# A nanobody against a YtkA-like domain

The target was a YtkA-like domain-containing protein, and the binding site was a patch of β-strands and their neighbouring loops.

Target sequence: MSDRTLMLTLAVATSLVGCSAEEARPMPEPQAVTSQAGGFHVQWQPSVAPLPLNESFDATLWLKTSADGTPIEGARLSIDCRMPAHRHGMLQEVEVTDEGQGRYRVLGLLCHMVGHWVLHVDLTRGAVTERAQFDLIVE

Starting nanobody: EVQLVESGGGLVQPGGSLRLSCAASGGSISTNAMGWFRQAPGKEREFVAAIIVSLGRTAYADSVKGRFTISADNSKNTAYLQMNSLKPEDTAVYYCAKRNSGDYADWGQGTLVTVSS

Modelled complex:
Amino acid sequence: MSDRTLMLTLAVATSLVGCSAEEARPMPEPQAVTSQAGGFHVQWQPSVAPLPLNESFDATLWLKTSADGTPIEGARLSIDCRMPAHRHGMLQEVEVTDEGQGRYRVLGLLCHMVGHWVLHVDLTRGAVTERAQFDLIVE
Amino acid sequence: EVQLVESGGGLVQPGGSLRLSCAASGGSISTNAMGWFRQAPGKEREFVAAIIVSLGRTAYADSVKGRFTISADNSKNTAYLQMNSLKPEDTAVYYCAKRNSGDYADWGQGTLVTVSS
């Protein structure tokens, strides 16, 4: 099988990692990390690359338990993007939608300054909150 | 805790170049982010540049864009700051720093760069 069912057309394979329709070019690379305490694994993919300066954008997250890879559904998530060099967070709130199978849509991310940002993904289950972080660049 | 040691600072004329190095031990430069900051006498420490080594992505302060380049060599566990077209206002103590979780928490002792005729 060629690495390209290309000539066939088939832009088909909408596979999992849950890609939404993409308008910007090029498609951003997804990143994955394990949470700081090791309890969950998260993959993140913004809707656009490079990340826009002072313009709202969306993202998709995929959460799963580190122990056995089970998708985490019904998660209580708190999402924030902060600049570690400036101790500043986003100027607006995000909206998070659980899309099932461990996939979450995040609407309204906004990075208003050029530089190094950190996306904070806080997962609360019961009385315990656990954090995963991604380093980001806004140019 | 990651130990960071800067080197390469010195006295240079305006328009000159210097290359700073930041050798890390006790942890890998390829996790999370590495950054360079500087502090001029009487001023607050300011951001200069950052690199996310695993992604090859960089960020720069506006004051140094086009003149400074941050890079990393994983095999030597070392980050670099190439400083070209230096100006007197670049005079400062330059610090390298590493982010592991939270904010930048591991810092070098600093290396002095003086740009003067």

Residues are numbered sequentially along each chain, not by an antibody scheme. Every structure and every effect on binding described here came from computation, with nothing measured in the laboratory.

On the target, the strands supplied Gln31, Gly115, His116, Val118, Gln133 and the stretch from Asp135 to Val138. Loops added residues including Pro84, Ala85 and Glu139.

The starting nanobody used its framework and all three binding loops, or CDRs. CDR1 reached target Asp135, CDR2 lay across target Ile137, CDR3 met target Pro84 and His116, and framework Phe37 and Phe47 rested on target Ala85. Each round mutated the best design so far, the incumbent.

## CDR2 and the strand around target Asp135

Round 1 tried L55H, and predicted affinity fell sharply. Binder Leu55 had rested against target Gln31, but with histidine there, the complex could not be modelled reliably. A rigid, polar ring may have suited the spot poorly, although there were no dependable contacts to confirm it.

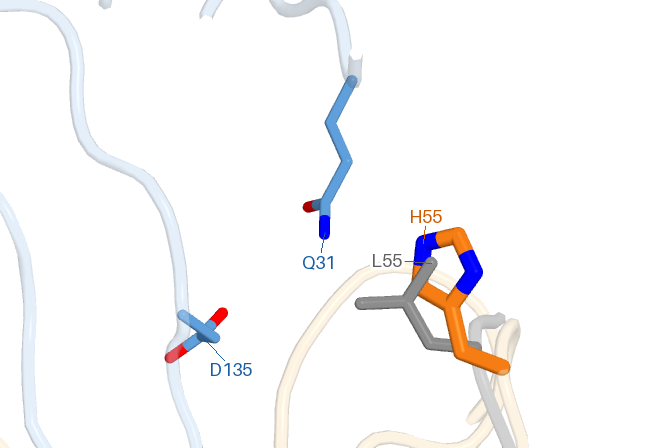
L55H beside target Gln31 and Asp135, with the old side chain gray, the new one orange and target residues blue. Each close-up shows one of several predicted models, with close polar atoms joined by dashes; only those that persist from model to model count as bonds in the text.

In round 2, L55Q+T58A came out ahead in the prediction and became the incumbent. Binder position 55 exchanged packing against target Gln31 for a hydrogen bond to the backbone of target Asp135. Glutamine's flexible amide is a natural partner for exposed backbone groups. Binder Thr58 had grazed target Ile137 and Glu139, and alanine grazed only Ile137. The new bond was a plausible cause, but the mutations were not tested separately.

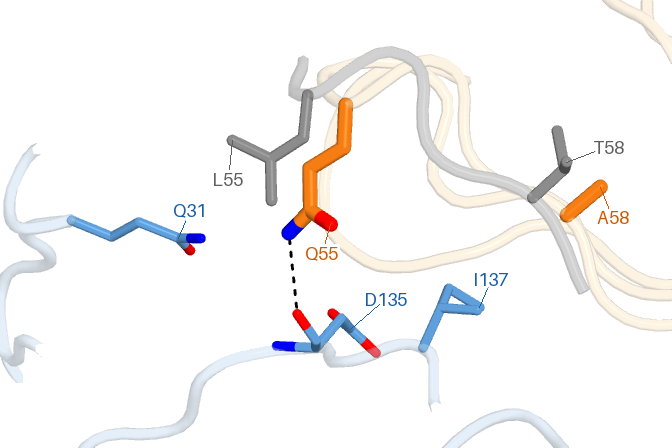
L55Q+T58A with target Gln31, Asp135 and Ile137.

Round 3, N32P+Q55L, came out behind in the prediction. Binder Pro32 only brushed target Asp135, as the incumbent's Asn32 had. Binder Leu55 gave up the backbone hydrogen bond to lie against target Asp135, Leu136 and Ile137, while binder Ile52 lost its packing with Leu136. The new packing may not have repaid those losses, or proline may have constrained CDR1.

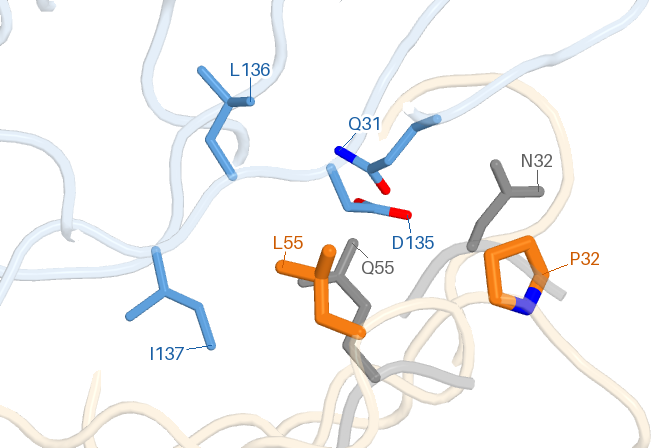
N32P+Q55L with target Gln31, Asp135, Leu136 and Ile137.

## The loops around target Gln133, Asp135 and Ile137

A59S+G102Y, in round 4, was predicted to be very harmful. Binder Ala59 had nestled against target Gly115 and Ile137, while binder Gly102 had skimmed target Pro84 and Gln133. The variant had no trustworthy binding geometry. A hydroxyl in a nonpolar contact could have been responsible, as could a large ring replacing a flexible glycine.

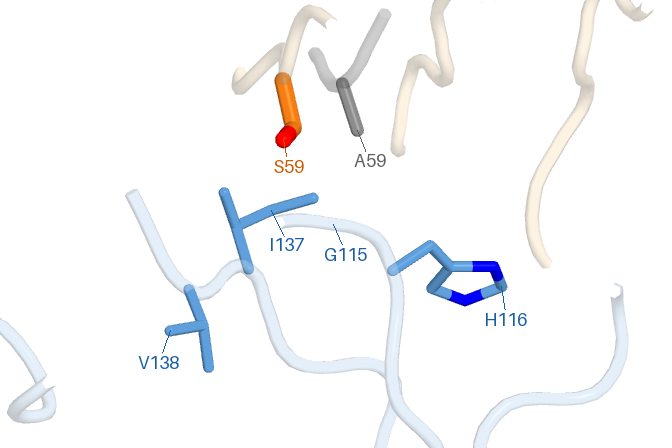
A59S with target Gly115, His116, Ile137 and Val138.

Round 5 made N32G alone, and predicted affinity dropped steeply. Binder Asn32 had only a glancing contact with target Asp135, yet without it the nanobody could not be placed with confidence. So faint a contact did not explain the loss.

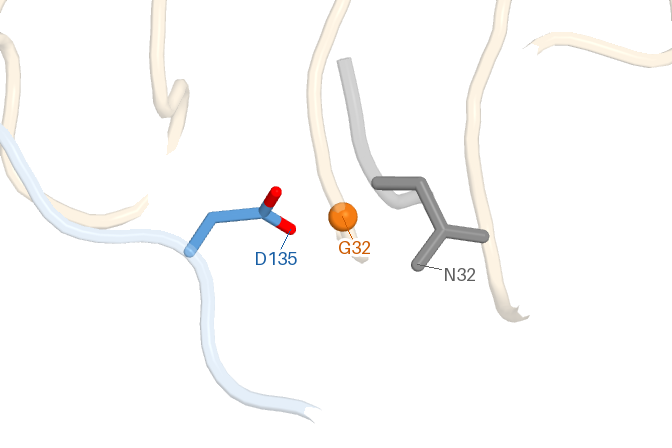
N32G beside target Asp135.

Round 6 tried N32G+S101N, which finished far behind in the prediction. Binder Ser101 had lightly touched target Gln36 and Gln133, and again no reliable complex emerged. On this incumbent, asparagine at binder position 101 did not rescue the glycine at 32.

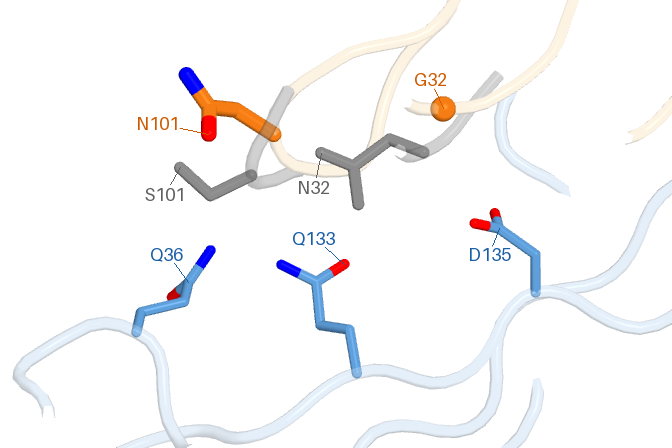
N32G+S101N with target Gln36, Gln133 and Asp135.

With Q55L+R99E in round 7, predicted affinity fell a long way. Binder Arg99 had lain against target Pro84 and Val118, hydrogen-bonded to Gln133 and formed a salt bridge with Asp135. The variant's placement was uncertain, but glutamate would be expected to repel that aspartate. The amide of binder Gln55 was gone too, so charge could not take all the blame.

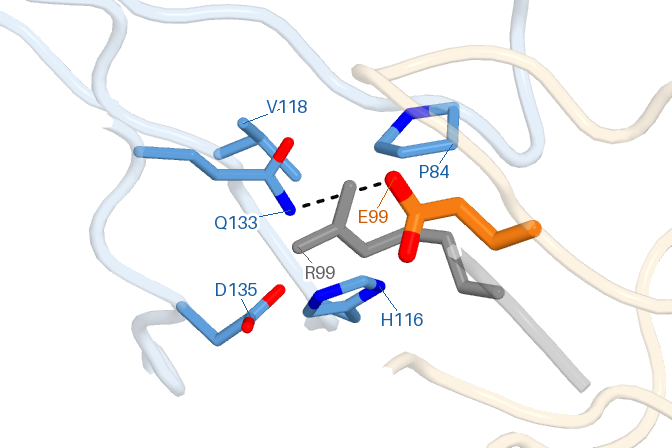
R99E with target Pro84, His116, Val118, Gln133 and Asp135.

Round 8 brought A33K+A58I, predicted to be strongly harmful. Binder Ala33 had just reached target His116 and Asp135, and binder Ala58 had just reached target Ile137. With both enlarged, no convincing complex formed. One or both positions may have lacked room, even though an aspartate lay nearby as a possible partner for lysine.

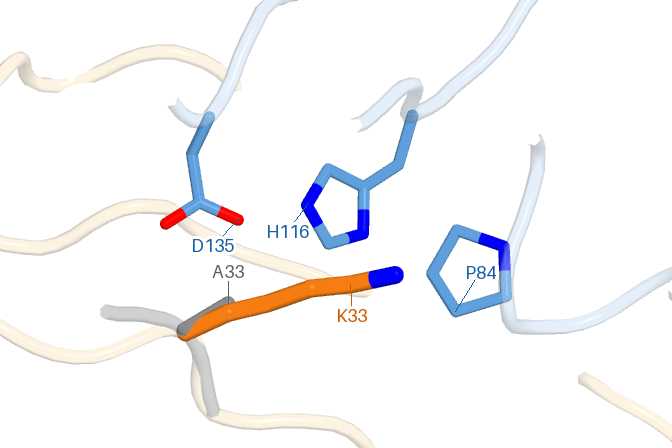
A33K, laid onto the earlier design's pose, with target Pro84, His116 and Asp135.

In round 9, N32L+I52L came out far behind in the prediction. Binder Ile52 had stretched along target Asp135, Leu136 and Ile137, while binder Asn32 sat at the margin of Asp135. The new contacts could not be established. Leucine is about as hydrophobic as isoleucine but branches differently, so shape may have mattered, although the CDR1 mutation could equally have caused the loss.

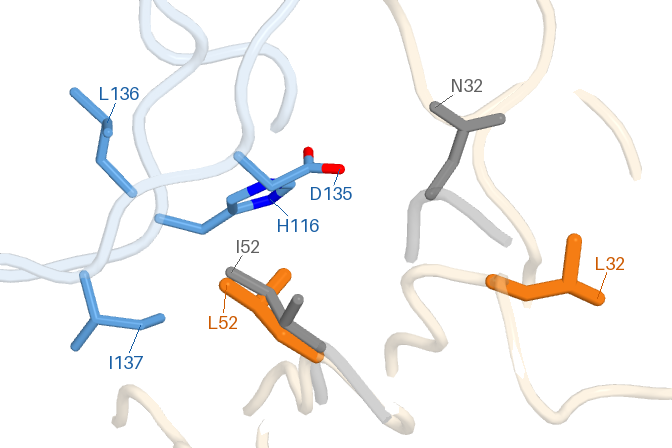
N32L+I52L with target His116, Asp135, Leu136 and Ile137.

## Around target Pro84 and His116

Round 10 tried R99S, and predicted affinity rose, making this the incumbent. Binder Ser99 gave up arginine's packing, hydrogen bond and salt bridge, and only grazed target His116 and Asp135. Elsewhere, binder Ala33 settled against target His116, and binder Phe47 shifted from target Ala85 to Gly115. Removing a long side chain may have let the surfaces seat better. Burying charges also costs their contact with water, so a salt bridge need not be a net gain.

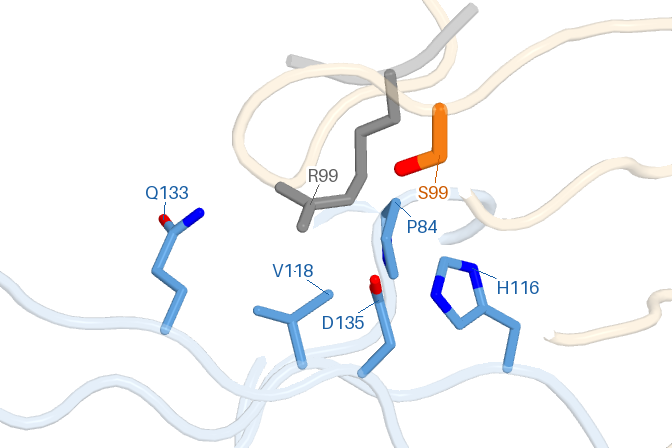
R99S with target Pro84, His116, Val118, Gln133 and Asp135.

Round 11, A33N+R57F, sent predicted affinity sharply down. Binder Ala33 had been seated on target His116, and binder Arg57 against target Ile137. The variant found no dependable orientation. Asparagine may have crowded the histidine, while phenylalanine removed a positive charge that had paired with target Glu139 in the starting design.

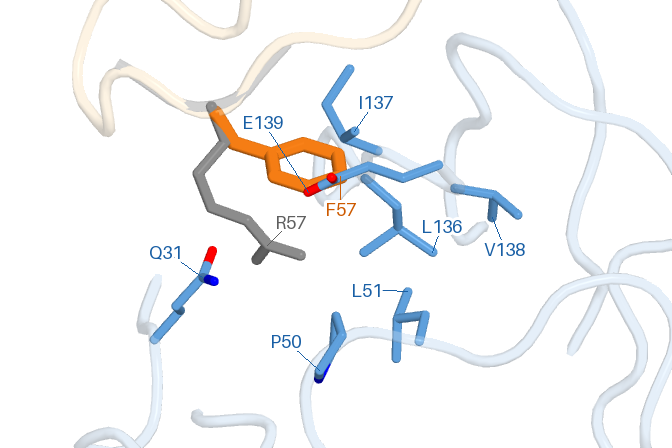
R57F, laid onto the earlier design's pose, with target residues including Pro50, Ile137 and Glu139.

A59T+S99A was predicted to be very harmful in round 12. Binder Thr59 kept alanine's contacts with target Gly115 and Ile137 and added His116, while binder Ala99 lost serine's light touch on target Asp135. Binder Gln55 regained its bond to the Asp135 backbone, which the incumbent lacked. However, binder Phe47 lost its packing with target Gly115, and binder Tyr104 its packing with target His116. Threonine's bulk may have displaced these rings, though the missing serine hydroxyl could also have counted.

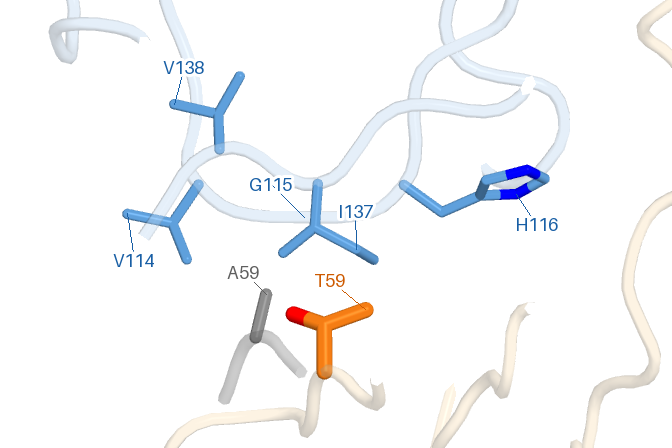
A59T with target Val114, Gly115, His116, Ile137 and Val138.

Round 13 paired Q55L+Y104V and landed far behind in the prediction. Binder Tyr104 had pressed against target Pro84 and His116 and hydrogen-bonded to the histidine, whereas valine scarcely reached target Pro84 and Arg87. Binder position 55 traded a hydrogen bond to target Gln31 for packing, and binder Ala59 slipped off target Gly115. New contacts from binder Asn32 to target Asp135 and binder Phe47 to target Val114 did not compensate. Losing tyrosine's ring and hydroxyl was a likely cause, though not an isolated one.

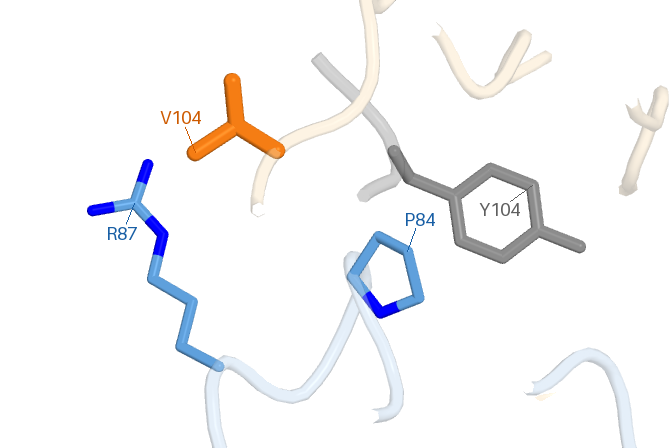
Y104V, with the old binder laid onto the new pose, beside target Pro84 and Arg87.

Predicted affinity fell heavily with A33H+R57I in round 14. Binder Ala33 and Arg57 had leaned on target His116 and Ile137 respectively, and their replacements yielded no credible complex. As in round 11, position 33 grew while position 57 lost its charge, so crowding and electrostatics could not be told apart.

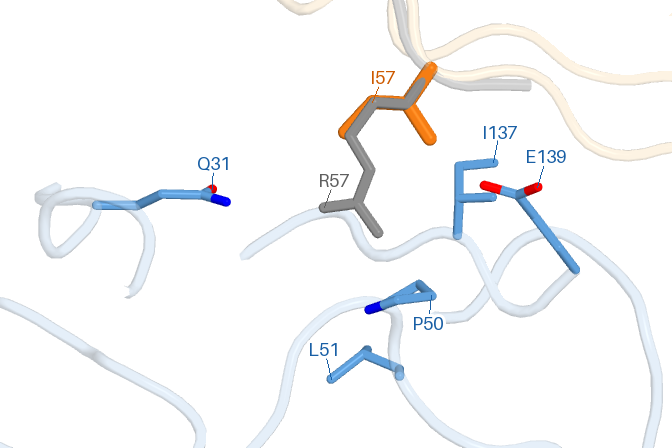
R57I, laid onto the earlier design's pose, with target residues including Pro50, Ile137 and Glu139.

Round 15 tested S99L alone, and it was predicted to be strongly harmful. Binder Leu99 packed against target Pro84 and His116, where serine had hardly touched the target. Both leucine and arginine thus made more contact than serine and fared worse, suggesting that bulk here interfered with the fit of the wider interface.

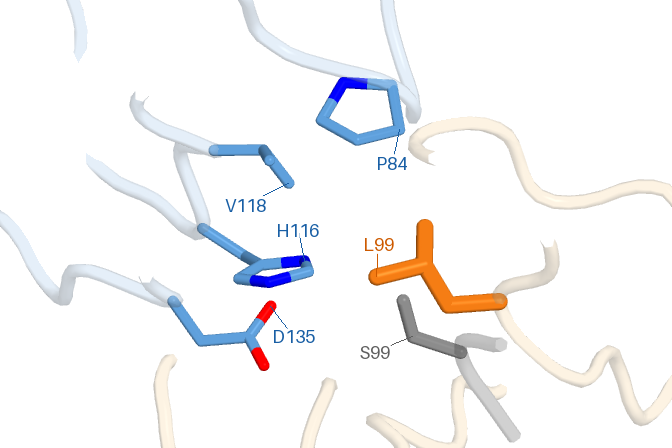
S99L with target Pro84, His116, Val118 and Asp135.

## The strand surface and its rim

In round 16, I52R came out far behind in the prediction. Binder Ile52 had covered target Asp135, Leu136 and Ile137, and with arginine the binding geometry became uncertain. Despite the nearby aspartate, this largely nonpolar stretch seemed to prefer a compact hydrocarbon to a long, charged side chain.

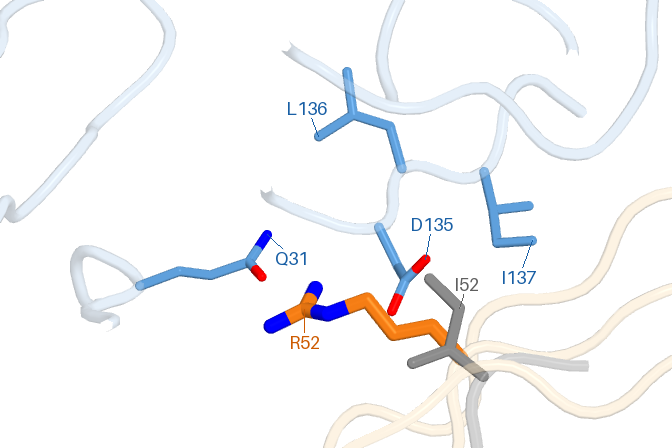
I52R with target Gln31, Asp135, Leu136 and Ile137.

Round 17 made A50L, and predicted affinity plunged. Binder Ala50 had been in only light contact with target His116 and Ile137, but leucine left no reliable model of the complex. The space between those residues was probably too tight for a larger side chain.

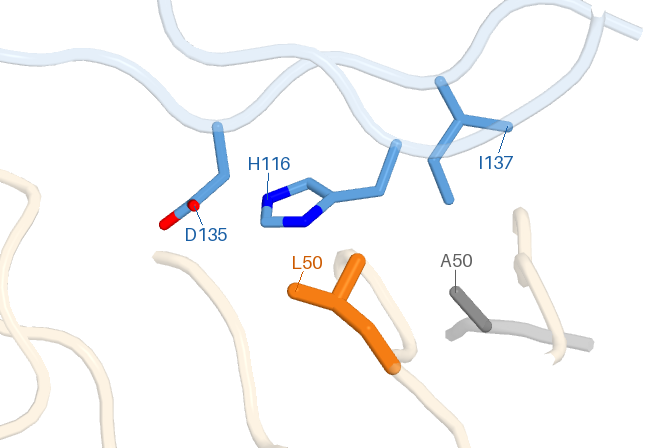
A50L with target His116, Asp135 and Ile137.

Round 18 repeated N32G+S101N, which came out ahead in the prediction and was carried forward. Binder Gly32 brushed target Asp135, where the incumbent's Asn32 had no steady contact. Binder Asn101 grazed target Gln36 and Gln133 just as serine had, and binder Gln55 recovered its bond to the backbone of target Asp135. The same pair had fared very poorly in round 6, on an incumbent differing only in having Arg99. Serine there may have allowed the loops to adjust, although the contacts did not show how.

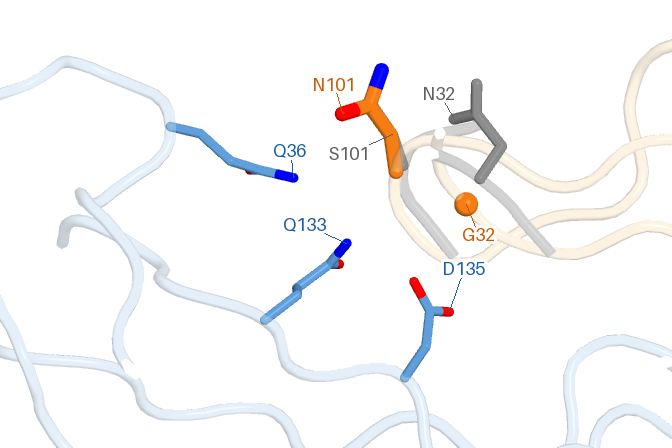
N32G+S101N with target Gln36, Gln133 and Asp135.

## The whole interface

The best design overall carried N32G+L55Q+T58A+R99S+S101N. It came out far ahead of the start in the prediction, and its interface was modelled with moderate confidence.

Its sequence: EVQLVESGGGLVQPGGSLRLSCAASGGSISTGAMGWFRQAPGKEREFVAAIIVSQGRAAYADSVKGRFTISADNSKNTAYLQMNSLKPEDTAVYYCAKSNNGDYADWGQGTLVTVSS

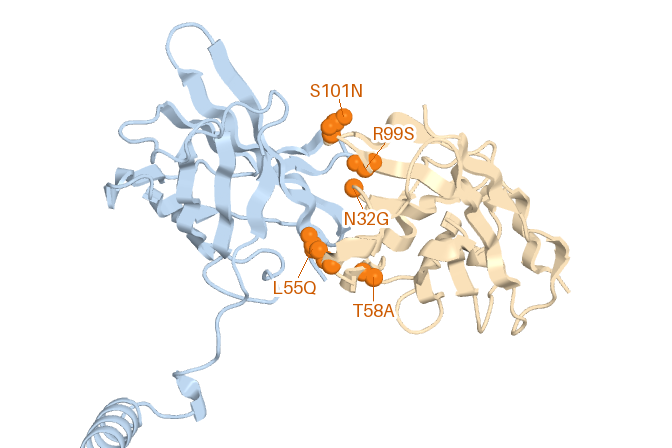
The final complex, with the target pale blue, the binder pale orange and side chains that differ from the start as orange spheres.

The predictions favored a binder that covered two neighbouring target patches. At target Pro84, Ala85, Gly115 and His116, aromatic rings carried the interface: binder Tyr104 supplied packing and a hydrogen bond to the histidine, supported by Phe37 and Phe47, which were never mutated. Along target Asp135 to Glu139, the favored binder had a compact hydrophobic Ile52, a Gln55 amide bonding to target Gln31 and the Asp135 backbone, and an Arg57 lying on target Ile137 and pairing with Glu139.

Between those anchors, the predictions favored small binder residues: alanine at 33, 50 and 59, and serine at 99. Single mutations argued against bulk at 50 and 99, arginine at 52 and histidine at 55. Paired mutations argued, less directly, against enlarging 33 or 59, making 57 hydrophobic, shrinking 104 or placing an acid opposite target Asp135. Binder Gly32 with Asn101 was favored only once Ser99 was present. For this target, the predictions favored a close overall fit above extra contacts from any one side chain.